A phenylalanine on one of the target's helices lies among alanines, a valine and a tyrosine, forming a hydrophobic patch that faces the antibody's light chain (LC). Nearby, a more polar surface bearing lysine, arginine and glutamine faces the heavy chain (HC). The target is an addiction module antidote protein from Pseudomonadota, and the binder is an antibody Fv.

Target sequence: MAKVELIPFDPAEELDTPEGIAEFLAAAFETGDSAYIVHAIGVAAKAKGMTDIAEKTGLNRQSLYRAFSEKGNPQLDTVIKVLSAFGVDLSAKLHQPENHHDSHPA

Starting design: VH: QVQLQQSGPGLVKPSQTLSLTCAISGDSITKSGYYWNWIRQSPSRGLEWLGRIEYDGDFYNDYALSVKSRITINPDTSKNQFSLQLNSVTPEDTAVYYCARSDIKLFRGELIWGQGTLVTVSS VL: DIQMTQSPSSLSASVGDRVTITCRASQTVLSFLAWYQQKPGKAPKLLIYAASKLQSGVPSRFSGSGSGTDFTLTISSLQPEDFATYYCQQYFFSSTFGQGTKVEIK

In silico complex, binder last:
């Protein structure tokens, strides 16, 4: 199994393009934390412009702000619409439950 | 060149409302892409973010949980200013208060601070 | 809220020493981490943003490293003007700061 080399996320450059948004969101998805992921989608949406996202998705702008806040819990349909507006698809990745456990004693 | 100038009283009695204003020059409070923040610093709590507003066709706010029940941040677009109101203050609210502009895209960090205002809460 | 823990709370060092200060986030903030220097009576001054990017006008003896939860500020050769308190700040979520590290010159 080939080892994937991780490239540190550079926030200065990445949220302007679909490729950068996809890389940023992939890092957030690896947390497995729905609140974290929802917030990260919100960060990307704000970087793109909430007005533009509302227009592309047909969603109300205030609803987008609420849905993707730190306390938001949007419906999956809403998540998929917003991702599509970024030019990003939802996809599945095999979970790697065994590993050289990454927990390091502090 | 963007500058933030704070004003407001430096002494407030317990149980009253702390009220400060931040005037913006060289930029507009309705310029998209920025947060307009209030932050305070005290010996007991260190640096503490209190809240922010942003403009995107309308104003949206976000407040720290620790003060959410007592805080209001309001824009005044005609004066190109934003304000802090903190209700029901106690001596624990004694701090240096700063306004600050930050970039919504986050990748530029916090860039511009006001001069700071010491507010003392005492009888 | 995300908690930011700095170590040490204070340190004493001599001019020319290499100084390191660490900051740990209670959950990943990716690379959305800033370092500030504050001298008495002044607003904090930005040194490092995006974990490792040097702010314009900041001497190159300052450097930042880390991503995710563990971050380090390094001063490669301490100068007399570096006597100050240093703060980390996460800005991925609603901003939170570390408690500060006071650097004293021996």

Every structure and binding effect described here is computed, not measured. Numbering runs sequentially along each chain, not by an antibody scheme. Binder residues carry HC or LC, and residues without a prefix belong to the target, such as that phenylalanine, F24. Each variant is made from the template, the best design so far, and compared with it.

We begin in CDR-H2 with HC D56R + HC Y60Q. HC D56 hydrogen-bonds to T51 and Y65 and has a backbone hydrogen bond with R61, while HC Y60 rests against Q62 and Y65. Predicted affinity is much lower. No reliable pose emerges, so the new contacts are unknown. Placing a positive charge near R61 and removing an aromatic ring are both plausible causes.

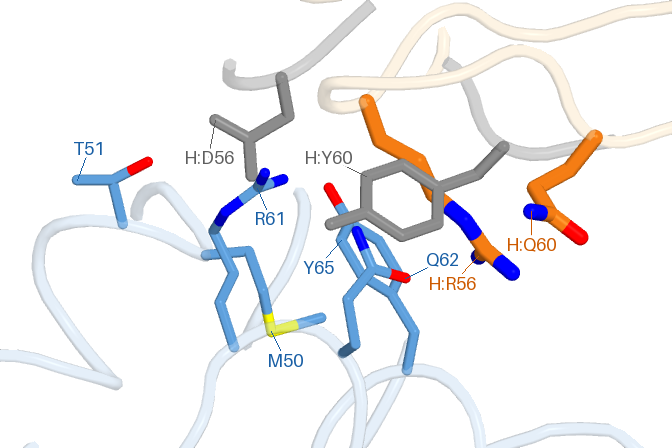
HC D56R + HC Y60Q, with old side chains in gray, new ones in orange, and target residues T51, R61, Q62 and Y65 in blue. Only one of the repeated predictions is pictured each time, with dashes for its possible hydrogen bonds; the text counts only contacts that most of the models share.

In HC G57F + LC F32R, the CDR-H2 glycine only grazes R61, whereas the CDR-L1 phenylalanine lies against F9, P11 and F24. The pair is expected to hurt. In a shifted pose, HC F57 meets T51 and R61, and LC R32 touches F24 and V43 but neither F9 nor P11. A charged group probably suits this nonpolar patch poorly, though either substitution could be responsible.

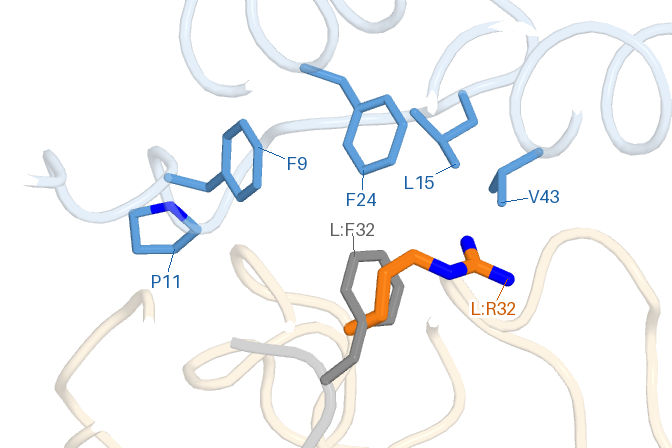
LC F32R beside target residues F9, P11, F24 and V43.

LC L30R + LC K53R replaces a CDR-L1 leucine that touches F24 and a CDR-L2 lysine that forms a salt bridge with D10. This variant has lower predicted affinity. Yet LC R30 keeps F24 and pairs with E14, while LC R53 retains the D10 bridge and reaches F9. These contacts do not explain the decline.

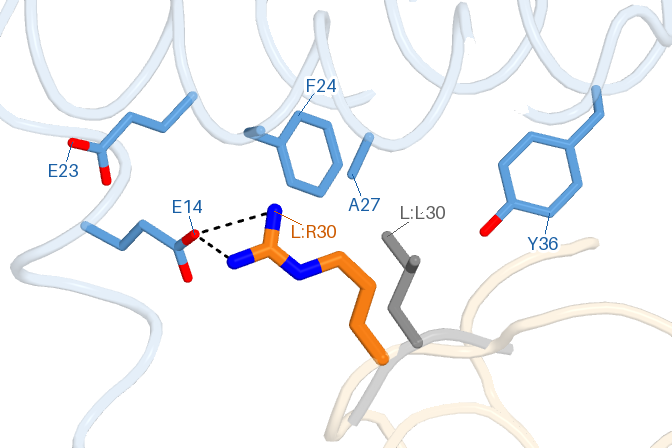
LC L30R with target residues E14, E23, F24, A27 and Y36.

Now take LC L30R alone, again replacing the leucine beside F24. It is expected to hurt a great deal. Here the arginine leaves F24, touches A27 and hydrogen-bonds to the E23 backbone. Both arginine variants suggest that this position prefers an uncharged side chain. The comparison also hints that LC K53R offsets part of the cost.

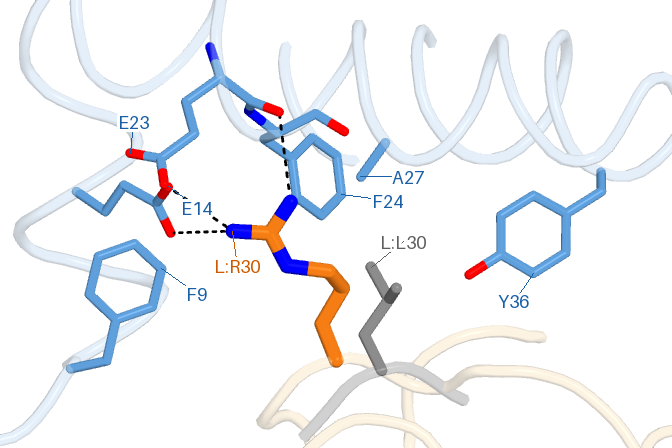
LC L30R among target residues F9, E23, F24 and A27.

HC I104E puts an acid in CDR-H3, where isoleucine leans on K46. Predicted affinity comes out lower. The glutamate touches K46 without forming a salt bridge, while HC E54 loses its own bridge to that lysine and HC D56 loses its hydrogen bonds with R61 and Y65. The extra carboxylate may disturb a network that is already well supplied with acids.

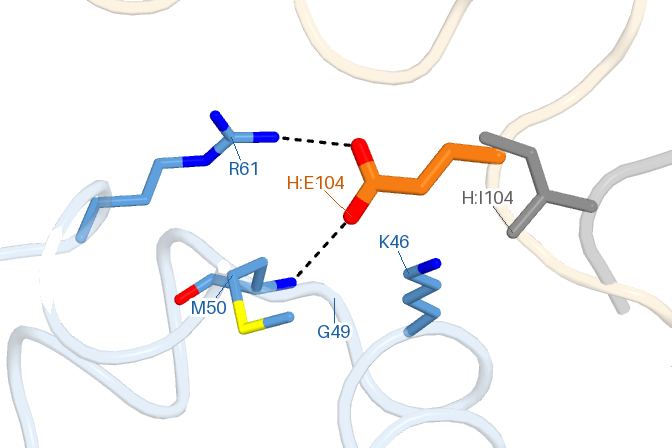
HC I104E near target residues K46, G49, M50 and R61.

HC K31T + HC F107L changes a CDR-H1 lysine with no lasting target contact and a CDR-H3 phenylalanine that sits against P11 and A12. Predicted affinity is higher, and this variant replaces the starting design as the template. HC T31 likewise makes no stable contact, HC L107 keeps P11, and LC F32 now reaches V43. The smaller leucine may let the surfaces settle together, but neither substitution can be credited separately.

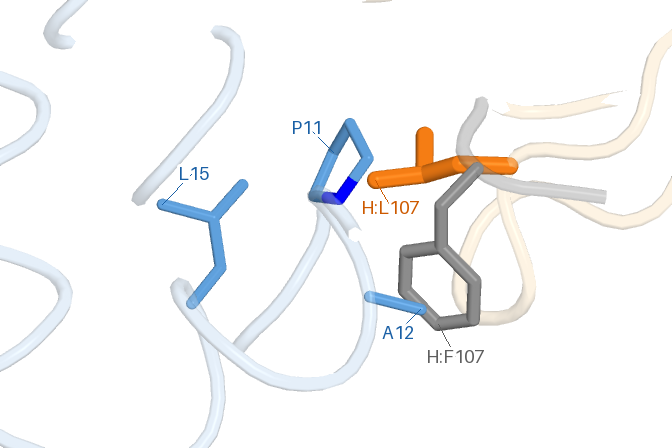
HC F107L beside target residues P11, A12 and L15.

LC L30M exchanges the leucine touching F24 for methionine. The substitution is expected to help, and it joins HC K31T + HC F107L in the template. Methionine keeps F24 and extends to A27, A28 and Y36, and elsewhere HC K68 gains a salt bridge with E70. A flexible, unbranched side chain probably covers more of the hydrophobic patch without the charge that arginine brings.

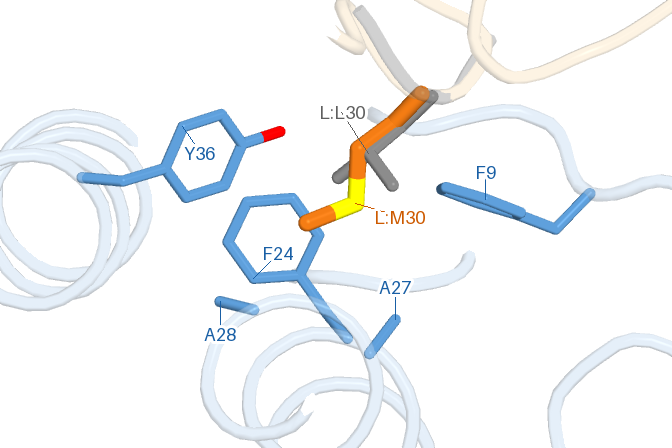
LC L30M with target residues F24, A27, A28 and Y36.

HC Y60I + LC F93S replaces the tyrosine against Q62 and Y65 and a CDR-L3 phenylalanine against Y36 and H39. The result is lower predicted affinity. HC I60 retains only Y65, and LC S93 keeps H39 but gives up Y36. New hydrogen bonds, including those from LC S93 and LC S94 to E70, apparently do not repay the lost aromatic packing.

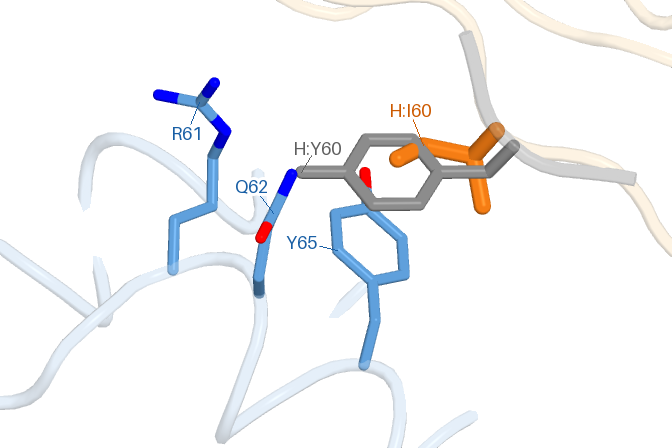
HC Y60I beside target residues R61, Q62 and Y65.

LC S31G removes a small CDR-L1 side chain that contacts F9. Predicted affinity is essentially unchanged, and the template keeps its serine. Glycine only brushes F9, and LC M30 slips off A28, so these contacts seem to contribute little.

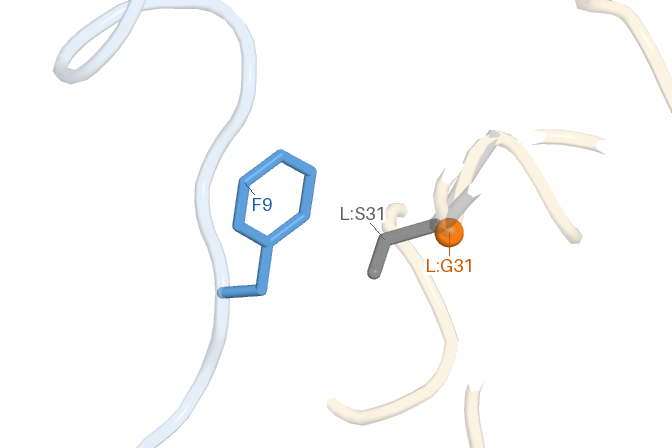
LC S31G next to target residue F9.

HC L107V shortens the CDR-H3 residue resting on P11. This is expected to hurt. Valine loses P11 and makes only glancing contact with A12, while a salt bridge from HC D58 to R61 also disappears. Leucine and phenylalanine both reach the proline, so valine is probably too short.

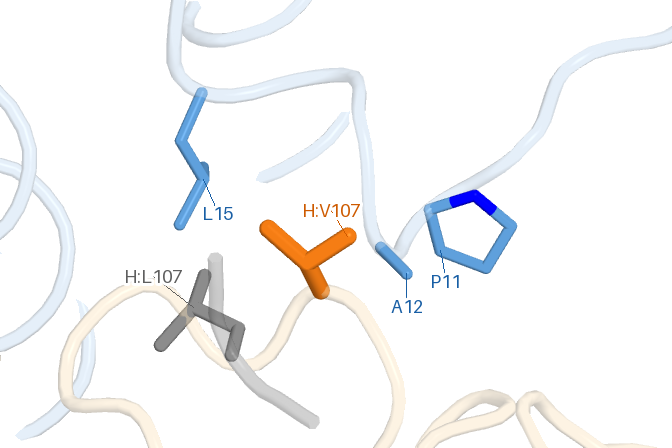
HC L107V with target residues P11, A12 and L15.

HC Y60F takes just the hydroxyl from the tyrosine lying against Q62 and Y65. Predicted affinity stays about the same, and the template is retained. Phenylalanine preserves both contacts, suggesting that the ring does the work. The bridge between HC K68 and E70 is lost at no evident cost.

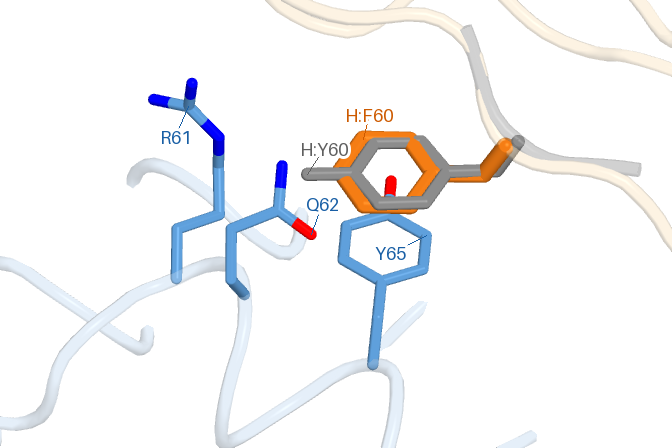
HC Y60F near target residues R61, Q62 and Y65.

HC Y60N + LC K53Y alters that same tyrosine at Q62 and Y65, along with the lysine that touches D10 in the current template. Together they give much lower predicted affinity. The pose moves, HC N60 holds only Y65, and HC D58 loses R61 and Q62. LC Y53 trades D10 for P11 and a hydrogen bond to the F9 backbone. Disruption of the CDR-H2 contacts is a likely cause, although the substitutions cannot be separated.

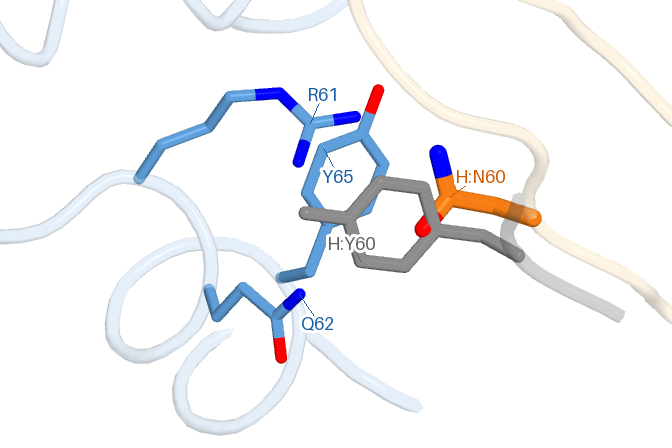
HC Y60N with target residues R61, Q62 and Y65.

Consider HC Y35V + LC F92Y. In CDR-H1, HC Y35 touches and hydrogen-bonds to K46. In CDR-L3, LC F92 nestles among F24, Y36, H39, A40 and V43, with a backbone hydrogen bond to H39. The combination is expected to hurt badly. The binder shifts, and HC V35 makes no persistent contact. LC Y92 keeps F24, Y36 and the backbone bond but loses its packing with H39, A40 and V43. Either loss could account for the outcome.

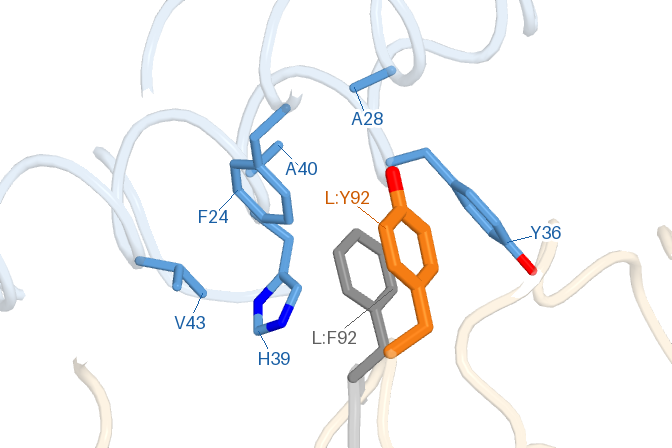
LC F92Y among target residues F24, Y36, H39, A40 and V43.

LC F92Y by itself adds a hydroxyl to the ring seated between F24, Y36, H39, A40 and V43. Predicted affinity is far lower. The tyrosine retains only F24, and in the altered pose HC D56 and HC D58 lose their bonds to R61. The pocket probably offers neither room nor a polar partner for the hydroxyl. This substitution alone is enough for a large decline, so the cost of HC Y35V remains unknown.

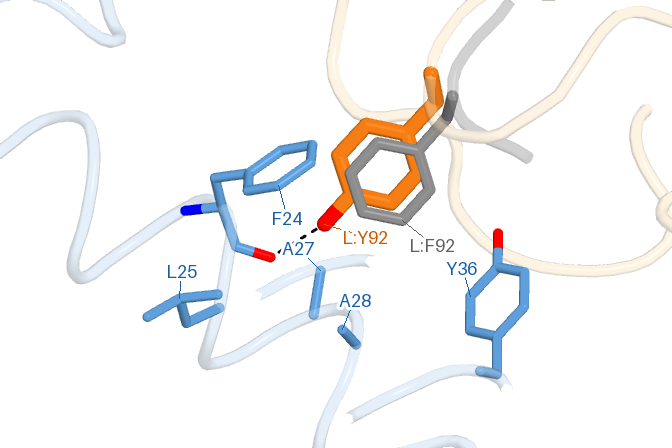
LC F92Y with target residues F24, L25, A27, A28 and Y36, the template superimposed on the variant's pose.

HC Y60Q + LC S31F removes the ring beside Q62 and Y65 and adds one where serine touches F9. The exchange is expected to hurt. HC Q60 keeps only Y65, while LC F31 contacts F9 and P11 as its neighbour LC F32 loses P11. The new ring may merely take over an existing contact, leaving the loss at Q62 uncompensated.

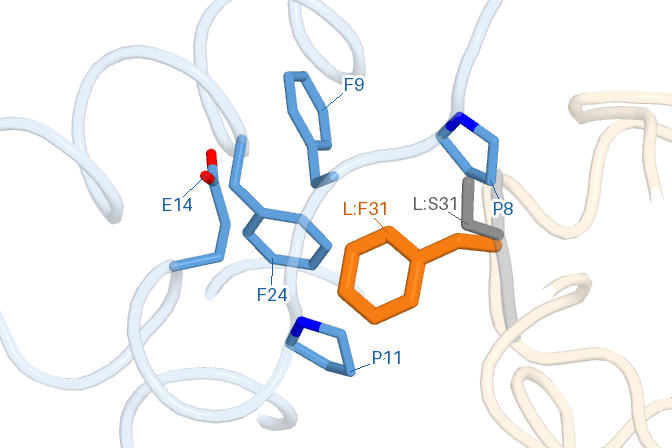
LC S31F beside target residues P8, F9, P11 and F24.

The best design overall is HC K31T + HC F107L + LC L30M, whose predicted affinity is much higher than that of the starting design and whose interface is modelled with confidence.

Final design: VH: QVQLQQSGPGLVKPSQTLSLTCAISGDSITTSGYYWNWIRQSPSRGLEWLGRIEYDGDFYNDYALSVKSRITINPDTSKNQFSLQLNSVTPEDTAVYYCARSDIKLLRGELIWGQGTLVTVSS VL: DIQMTQSPSSLSASVGDRVTITCRASQTVMSFLAWYQQKPGKAPKLLIYAASKLQSGVPSRFSGSGSGTDFTLTISSLQPEDFATYYCQQYFFSSTFGQGTKVEIK

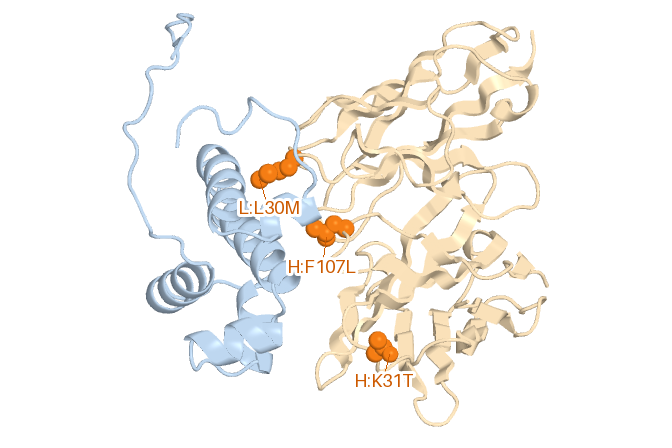
The final complex, with the target in pale blue, the binder in pale orange, and the side chains of HC K31T + HC F107L + LC L30M as orange spheres.

Against this target, the predictions favor well-fitted nonpolar side chains around F24. That means phenylalanine at LC 92, in the pocket lined by F24, Y36, H39, A40 and V43, and methionine at LC 30, spreading toward A27 and Y36. At HC 107 they favor leucine, which is long enough to reach P11. The rings of LC F32 and LC F93 also appear worth keeping, though that evidence comes from paired substitutions. LC 31 tolerates either serine or glycine.

On the polar side, the predictions favor preserving the existing network: HC Y35, HC E54 and a nonpolar HC I104 around K46, with HC D56 and HC D58 engaging T51, R61, Q62 and Y65. HC 60 seems to need an aromatic ring, with or without a hydroxyl, although every nonaromatic replacement comes with a second substitution. The predictions disfavor tyrosine at LC 92, arginine at LC 30, glutamate at HC 104 and valine at HC 107, and probably arginine at LC 32 or HC 56 as well.